Scientist: What surface does the binder cover? The target is a SpoIIAA-like protein from Cytophagales, possibly a single domain, and the binder is a 68-residue minibinder.

Target: MKKEFKRPNGKEIYVTITFEKANDLVYVDWNGFLTVDQVKAGSEELLKIIKEVKCNKVLVDNRKVSGPWQAANEWYQTDWNPRAAKEGLSDMAVIMSDNIFTQLSLQGFTKATKGAYTVAIFNSEPDARKWLKEQVAVAK

Starting binder: PSPEELRFAEKVARDLVESIQYKGENAVEPAHLAYGLVRAEGLVDEFFAFVRAMDPEAKEIALKILSQ

The two are predicted to dock like this:
Amino acid sequence: MKKEFKRPNGKEIYVTITFEKANDLVYVDWNGFLTVDQVKAGSEELLKIIKEVKCNKVLVDNRKVSGPWQAANEWYQTDWNPRAAKEGLSDMAVIMSDNIFTQLSLQGFTKATKGAYTVAIFNSEPDARKWLKEQVAVAK
Amino acid sequence: PSPEELRFAEKVARDLVESIQYKGENAVEPAHLAYGLVRAEGLVDEFFAFVRAMDPEAKEIALKILSQ
Repeated sequence: MKKEFKRPNGKEIYVTITFEKANDLVYVDWNGFLTVDQVKAGSEELLKIIKEVKCNKVLVDNRKVSGPWQAANEWYQTDWNPRAAKEGLSDMAVIMSDNIFTQLSLQGFTKATKGAYTVAIFNSEPDARKWLKEQVAVAK
Repeated sequence: PSPEELRFAEKVARDLVESIQYKGENAVEPAHLAYGLVRAEGLVDEFFAFVRAMDPEAKEIALKILSQ
């Protein structure tokens, strides 16, 4: 399963979400300058896919992301993270952006997510994927 | 400044210029974040030199935001 979500202009994809059945993970490929609204909308679509495929592992790719989205972190903490944990999300690996504002947003996300599920940050895709493979799923 | 410090100031400048190109005068948070980062490292002059070199209009917008 692979789903693409477009910006309001109808031309540019801001997030692609793929269930990698062979790797037992959901891959989230964010693209471009992200706003808080896009981060929230894409995260809602991610949660729908987590529910549908019953997958506990997520790989988030921020390498092509720019812009700040830290204003979403309170929403993640109080709304999205509890819902995702309830649906069985246990482990999220994030591949870092080179953009300083995105890096600051991710730091805030990690703090906001403590206690909901495990988040680990990587500067390479192979390391992130290896870490996810090594995580042991806990029955909800 | 050291080569590493110059790379940092240039990176912060590039990222701010991008935010201003997307948001214009609405790039309030990025402008304050960028300024705070370079001020803490003593790189304000280098930062603004990079911003101006990349996009002189973005420098004017950044200064306008920061003056408010």

Colleague: Its first two helices lie across a largely nonpolar patch of the target: F33 and P68 in loops, and I100 and F101 in a helix that follows the loop residues D98 and N99. All structures and outcomes here come from computation, with no laboratory measurement behind them.

Scientist: Take the starting design as the reference. Its P30, in helix 2, rests on the target's P68 and F101. Does P30->F sacrifice binding strength?

Colleague: Yes, a great deal of predicted strength is lost. The candidate has no reliable placement on the target. Phenylalanine might suit such greasy neighbours, but the ring is probably too bulky here.

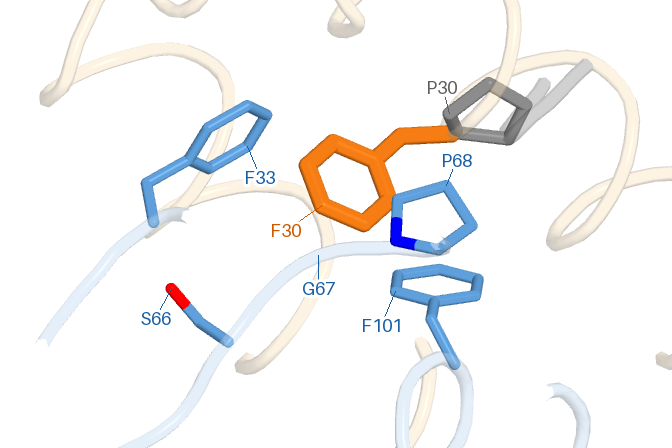
P30->F beside the target's F33, P68 and F101, with the old side chain gray, the new one orange and target residues blue. These views use one predicted model apiece and draw its polar contacts as dashes; the text goes by what most predictions agree on, which may be fewer bonds.

Scientist: Binder D15, in helix 1, lies against the target's N99, I100 and F101 and hydrogen-bonds to the I100 backbone. Does D15->P impair binding?

Colleague: Yes, predicted binding is badly impaired, and no clear pose emerges. Proline cannot make that side-chain hydrogen bond, and it may also kink the helix.

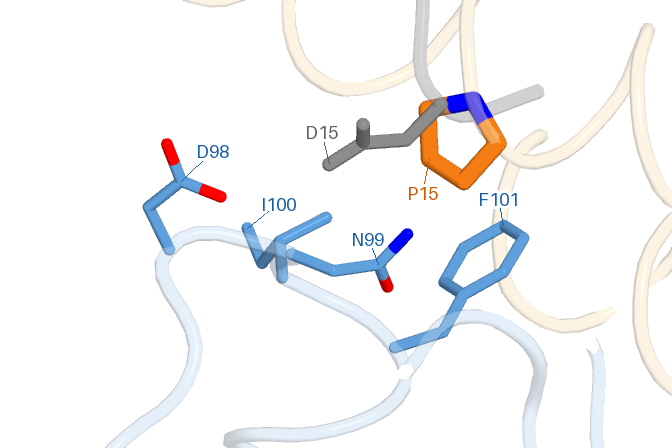
D15->P with the target's D98, N99, I100 and F101.

Scientist: Y22, also in helix 1, leans on the target's F33. Is binding better after Y22->D, or not?

Colleague: Not. It's predicted to be much worse, with the binder's position uncertain. A short, charged side chain is presumably a poor substitute for ring against ring.

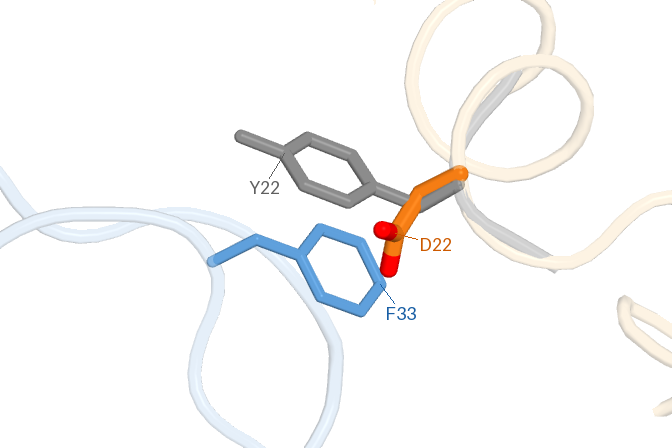
Y22->D laid onto the reference pose, with the target's F33.

Scientist: True or false: Y22->Q, at that same contact with the target's F33, changes binding very little.

Colleague: False; modelled binding deteriorates sharply, again without a dependable pose. Glutamine is longer and neutral, so aspartate's charge is unlikely to be the whole problem.

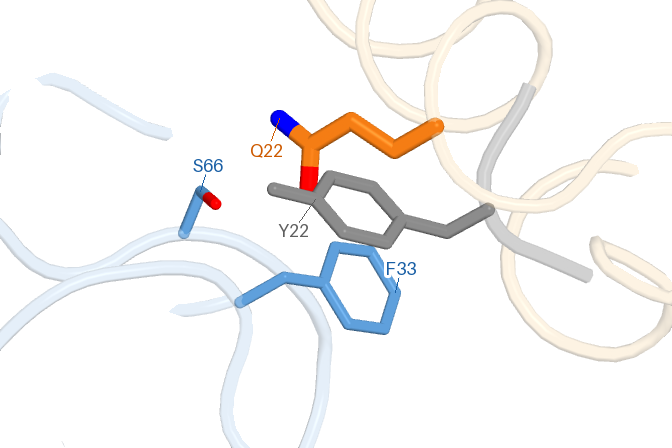
Y22->Q with the target's F33 and S66.

Scientist: E29, in helix 2, only grazes the target's Q70. Assume E29->P were introduced. Is binding predicted to drop?

Colleague: Yes, steeply, and the complex becomes ill-defined. So light a contact hardly explains that. Proline may distort the local backbone, or the glutamate may matter more than it appears to.

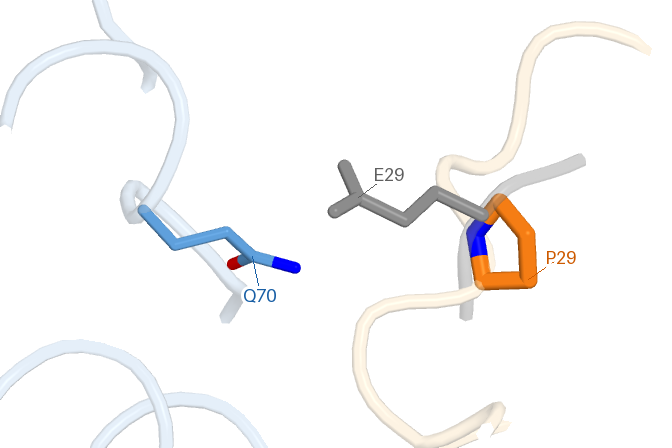
E29->P laid onto the reference pose, with the target's Q70.

Scientist: Back to D15, which holds the target's N99 to F101. Would the D15->F candidate outcompete the reference?

Colleague: No, it's predicted to lose heavily, and it finds no convincing fit. Aspartate can accept a hydrogen bond from an exposed backbone NH near the start of a target helix. A ring cannot, however nonpolar the surroundings.

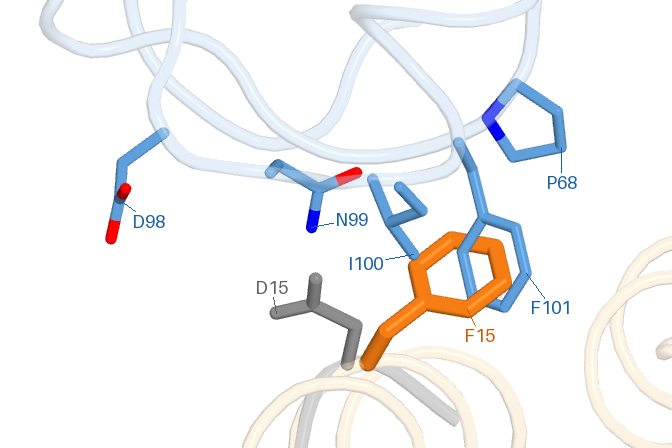
D15->F laid onto the reference pose, with the target's P68 and D98 to F101.

Scientist: L16, in helix 1, just brushes the target's F101. Does L16->M sacrifice binding strength?

Colleague: Yes, predicted strength falls, and the pose is uncertain. Methionine is also hydrophobic but more flexible, so leucine's particular shape may be what counts.

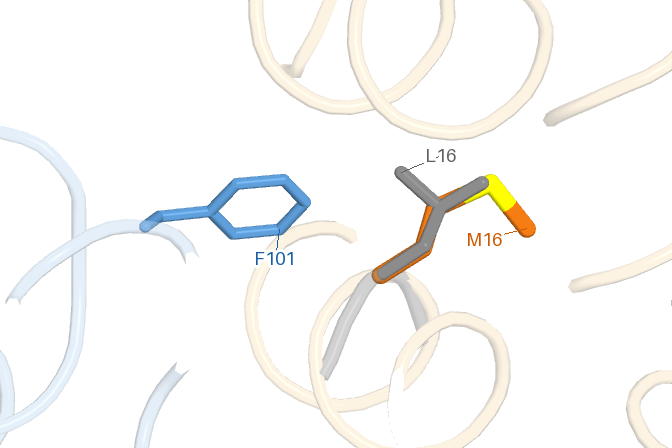
L16->M with the target's F101.

Scientist: M54, in helix 3, has no lasting contact with the target. Does M54->F impair binding?

Colleague: No, predicted binding is left about intact. Phenylalanine stays clear of the target too, which likely explains the indifference. With nothing gained, the reference keeps M54.

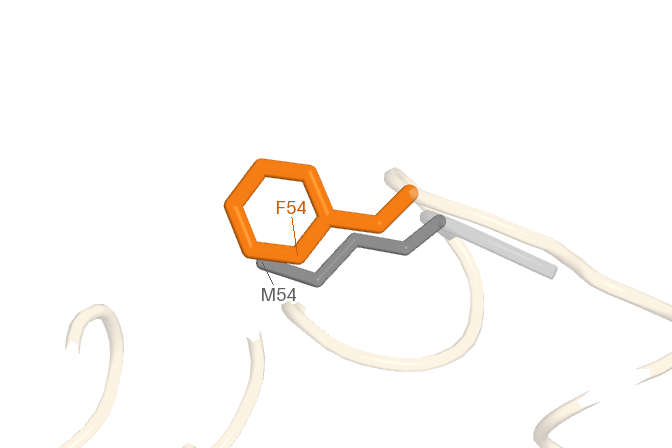
M54->F, with no target residue near enough to be drawn.

Scientist: K11, in helix 1, hydrogen-bonds to the backbone of the target's D98. Is binding better after K11->G, or not?

Colleague: Not. It's computed to be far worse, with no trustworthy pose. Glycine has no side chain to reach that backbone and tends to loosen helices; either could contribute.

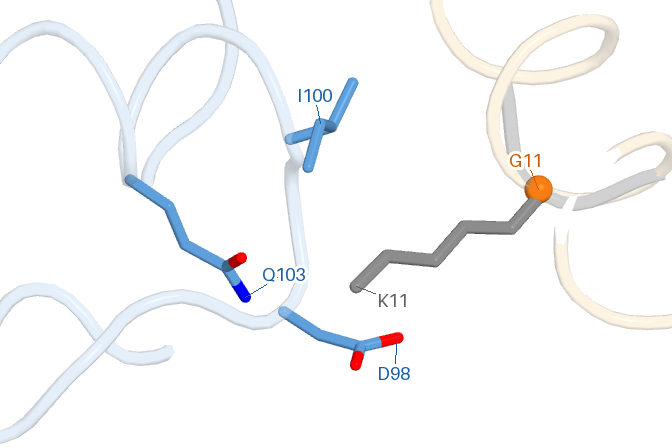
K11->G laid onto the reference pose, with the target's D98, I100 and Q103.

Scientist: True or false: Y22->L, replacing the ring that meets the target's F33, changes binding very little.

Colleague: False; predicted binding deteriorates, though less than with aspartate or glutamine. The placement remains doubtful. Hydrophobicity seems to recover part of what the flat aromatic ring offers.

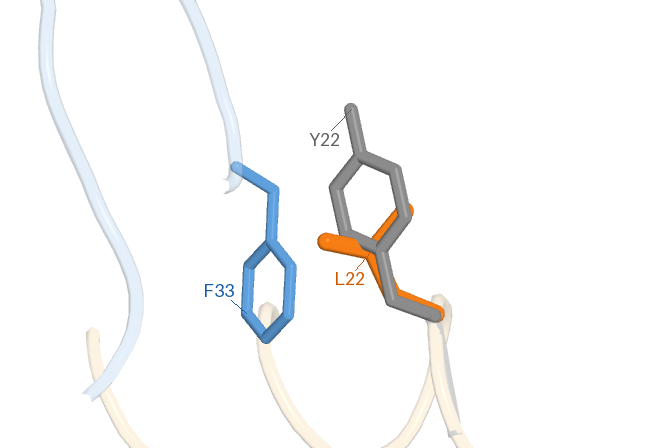
Y22->L laid onto the reference pose, with the target's F33.

Scientist: E18, in helix 1, hydrogen-bonds to the target's S66. Assume E18->D were introduced. Is binding predicted to drop?

Colleague: No, it's predicted to rise substantially, and this candidate becomes the reference. D18 gives up the hydrogen bond and only skims the target's F33, while binder S19 and K23 stop packing against that ring. Those losses don't explain the gain; perhaps the shorter side chain lets the helix seat more comfortably.

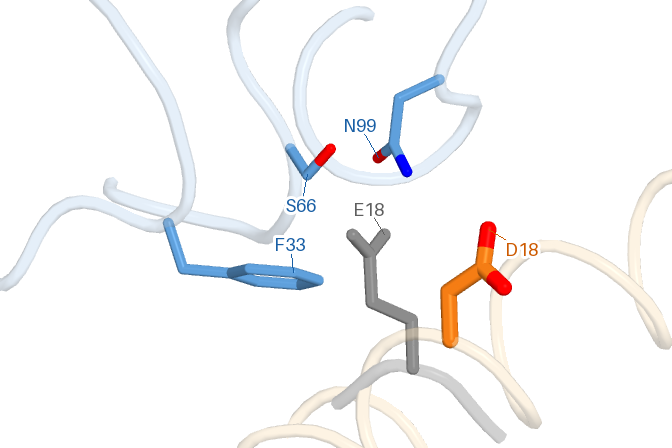
E18->D with the target's F33, S66 and N99.

Scientist: In this new reference, L16 still makes glancing contact with the target's F101. Would the L16->F candidate outcompete it?

Colleague: No, it's expected to lose. F16 touches the target's F101 just as lightly, although binder K23 regains its contact with the target's F33. The larger ring may disturb the binder's own packing.

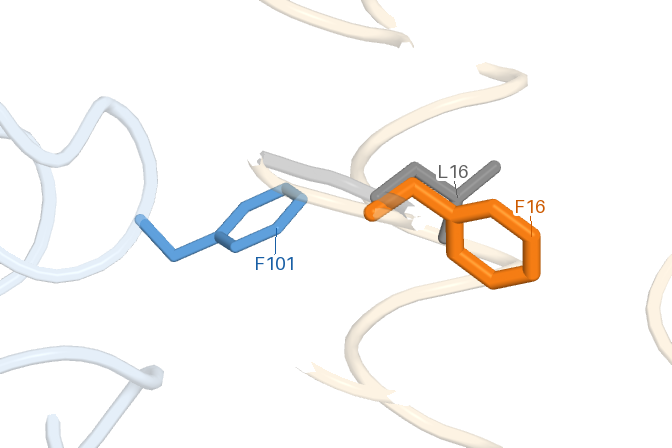
L16->F with the target's F101.

Scientist: Binder E29 now sits against the target's P68 and hydrogen-bonds to its Q70. Does E29->Y sacrifice binding strength?

Colleague: Yes, the predicted loss is large, and no firm pose remains. Tyrosine and proline both remove the carboxylate, which suggests that a flexible, acidic side chain suits this spot.

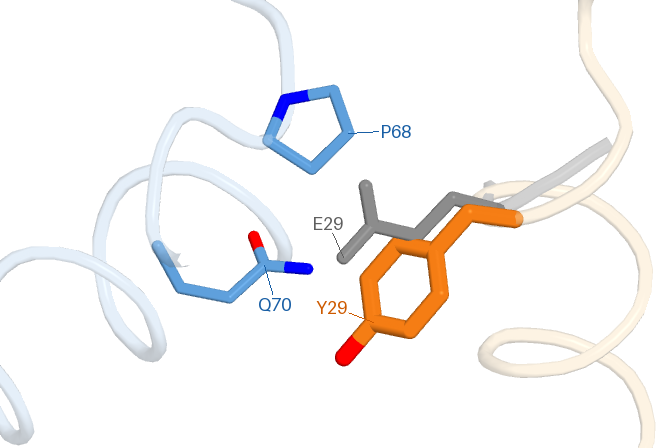
E29->Y with the target's P68 and Q70.

Scientist: Y22 continues to cover the target's F33. Does Y22->K impair binding?

Colleague: Yes, severely in the prediction, which leaves the binder's position unresolved. Lysine can pair with an aromatic ring in principle, but like the other polar replacements it apparently cannot supply tyrosine's broad face.

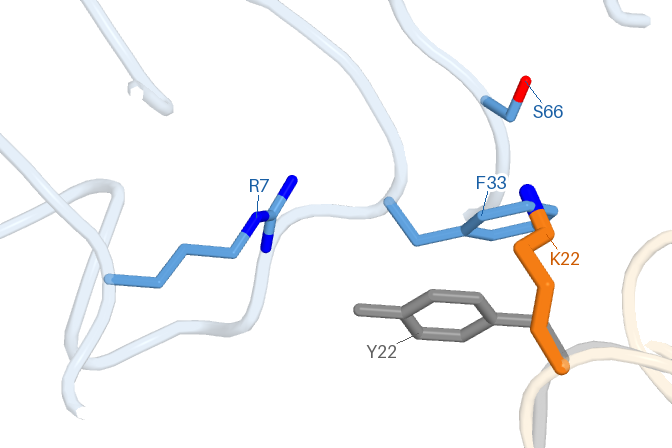
Y22->K laid onto the reference pose, with the target's R7, F33 and S66.

Scientist: Return to binder P30, on the target's P68 and F101. Is binding better after P30->E, or not?

Colleague: Better, yes, as modelled, so the reference now carries E18->D + P30->E. E30 keeps both contacts. Binder L33 trades the target's P68 for its L104, and binder E29 loses its hydrogen bond to the target's Q70. Glutamate's slender stem may fit where phenylalanine's ring could not, with helix 2 settling a little differently.

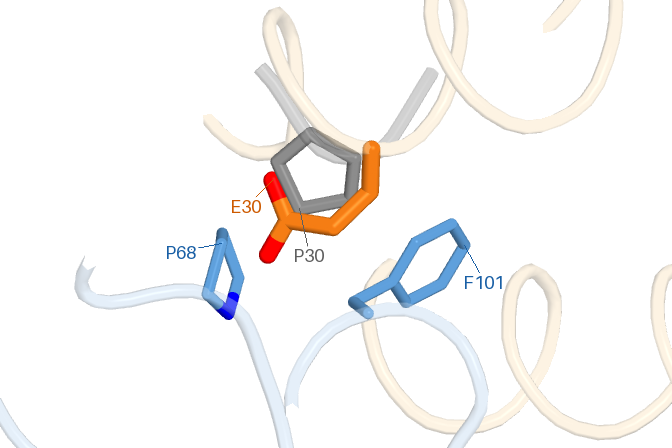
P30->E with the target's P68 and F101.

Scientist: S19, in helix 1, lightly touches the target's F33 and F101. True or false: compared with the reference, S19->M changes binding very little.

Colleague: False; predicted binding deteriorates greatly, even though M19 does pack against the target's F33. The longer side chain probably crowds a space suited to a small one.

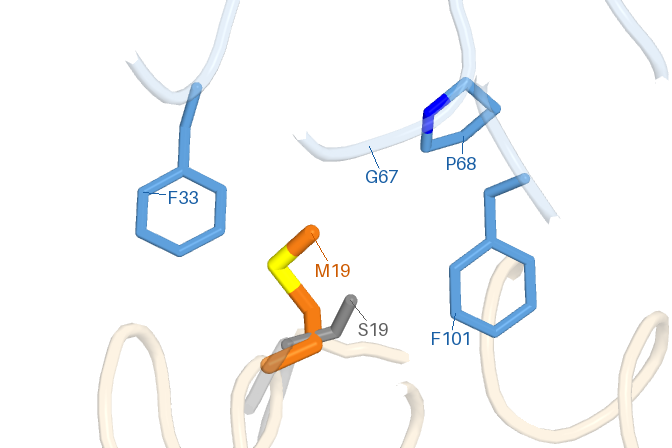
S19->M with the target's F33, G67, P68 and F101.

Scientist: D15 still nestles against the target's N99 to F101, bonded to the I100 backbone. Assume D15->T were introduced. Is binding predicted to drop?

Colleague: Yes, by a wide margin, with no credible pose. Threonine can hydrogen-bond, but it is neutral and branches next to the backbone. Taken with proline and phenylalanine, that points to a need for aspartate's charge and geometry.

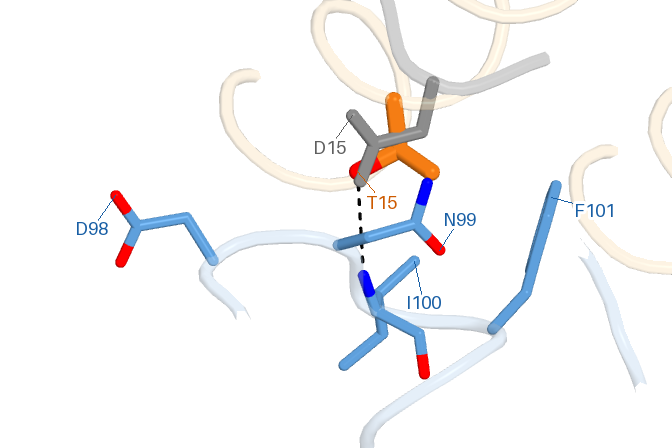
D15->T with the target's D98, N99, I100 and F101.

Scientist: And L16, at the fringe of the target's F101? Would the L16->I candidate outcompete the reference?

Colleague: No, the prediction has it losing. I16 packs more fully on the target's F101, but binder L33 lets go of the target's L104. As with methionine and phenylalanine, changing leucine's shape may upset how the helices sit together.

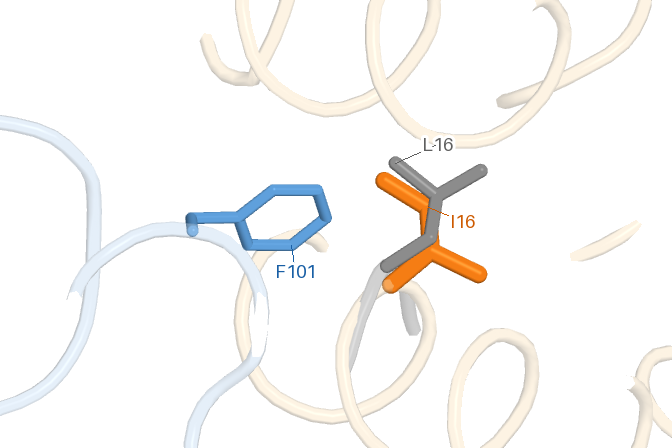
L16->I with the target's F101.

Scientist: Binder E30 lies on the target's P68 and F101. Does E30->Q sacrifice binding strength?

Colleague: Yes, predicted strength falls dramatically, and the pose is no longer secure. Glutamine is almost the same shape, so a slender stem isn't sufficient and the negative charge seems to matter. The contacts reveal no charged partner to explain why.

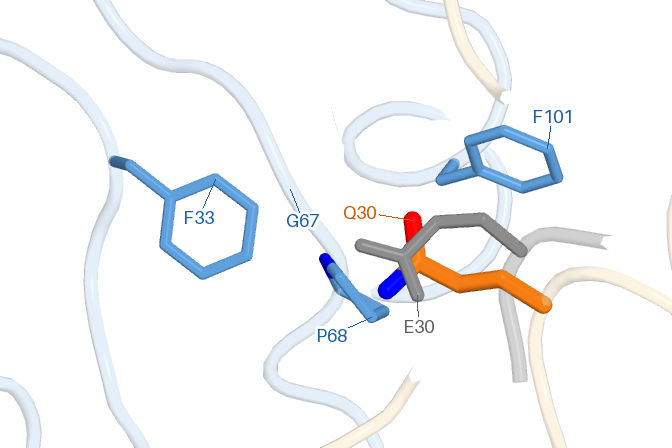
E30->Q with the target's F33, G67, P68 and F101.

Scientist: Which design comes out best overall?

Colleague: The one with E18->D + P30->E. It is predicted to bind far better than the starting design, and its interface is modelled with confidence.

Final binder: PSPEELRFAEKVARDLVDSIQYKGENAVEEAHLAYGLVRAEGLVDEFFAFVRAMDPEAKEIALKILSQ

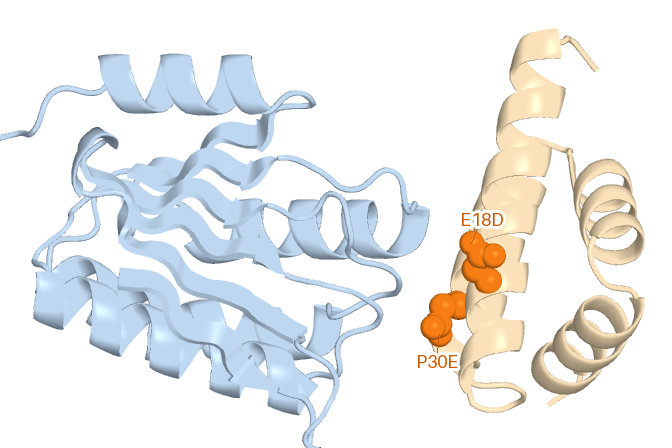
The whole final complex, with the target pale blue, the binder pale orange and the side chains that differ from the start as orange spheres.

Scientist: So what does this target want from a binder?

Colleague: On helix 1, the predictions favor side chains that grip the target's backbone: K11 bonding to D98 while lying against I100, and D15 bonding to I100 while tucked against N99 to F101. They also favor an aromatic ring, binder Y22, on the target's F33. Between those anchors, they prefer leucine at 16, the shorter acid at 18 and a small serine at 19.

On helix 2, they favor glutamates at 29 and 30, both against the target's P68, with E30 also reaching its F101. Binder L33 and A34 add nonpolar cover on the target's F101, and L33 extends to its L104, though neither position is tested by a swap.

They argue against proline at binder positions 15 and 29, glycine at 11, polar replacements for Y22, bulky additions at 15, 16, 19, 29 or 30, and neutralizing E30. Extra contact alone is a poor guide here: the predictions favor side chains of the right shape and charge, even at a greasy patch.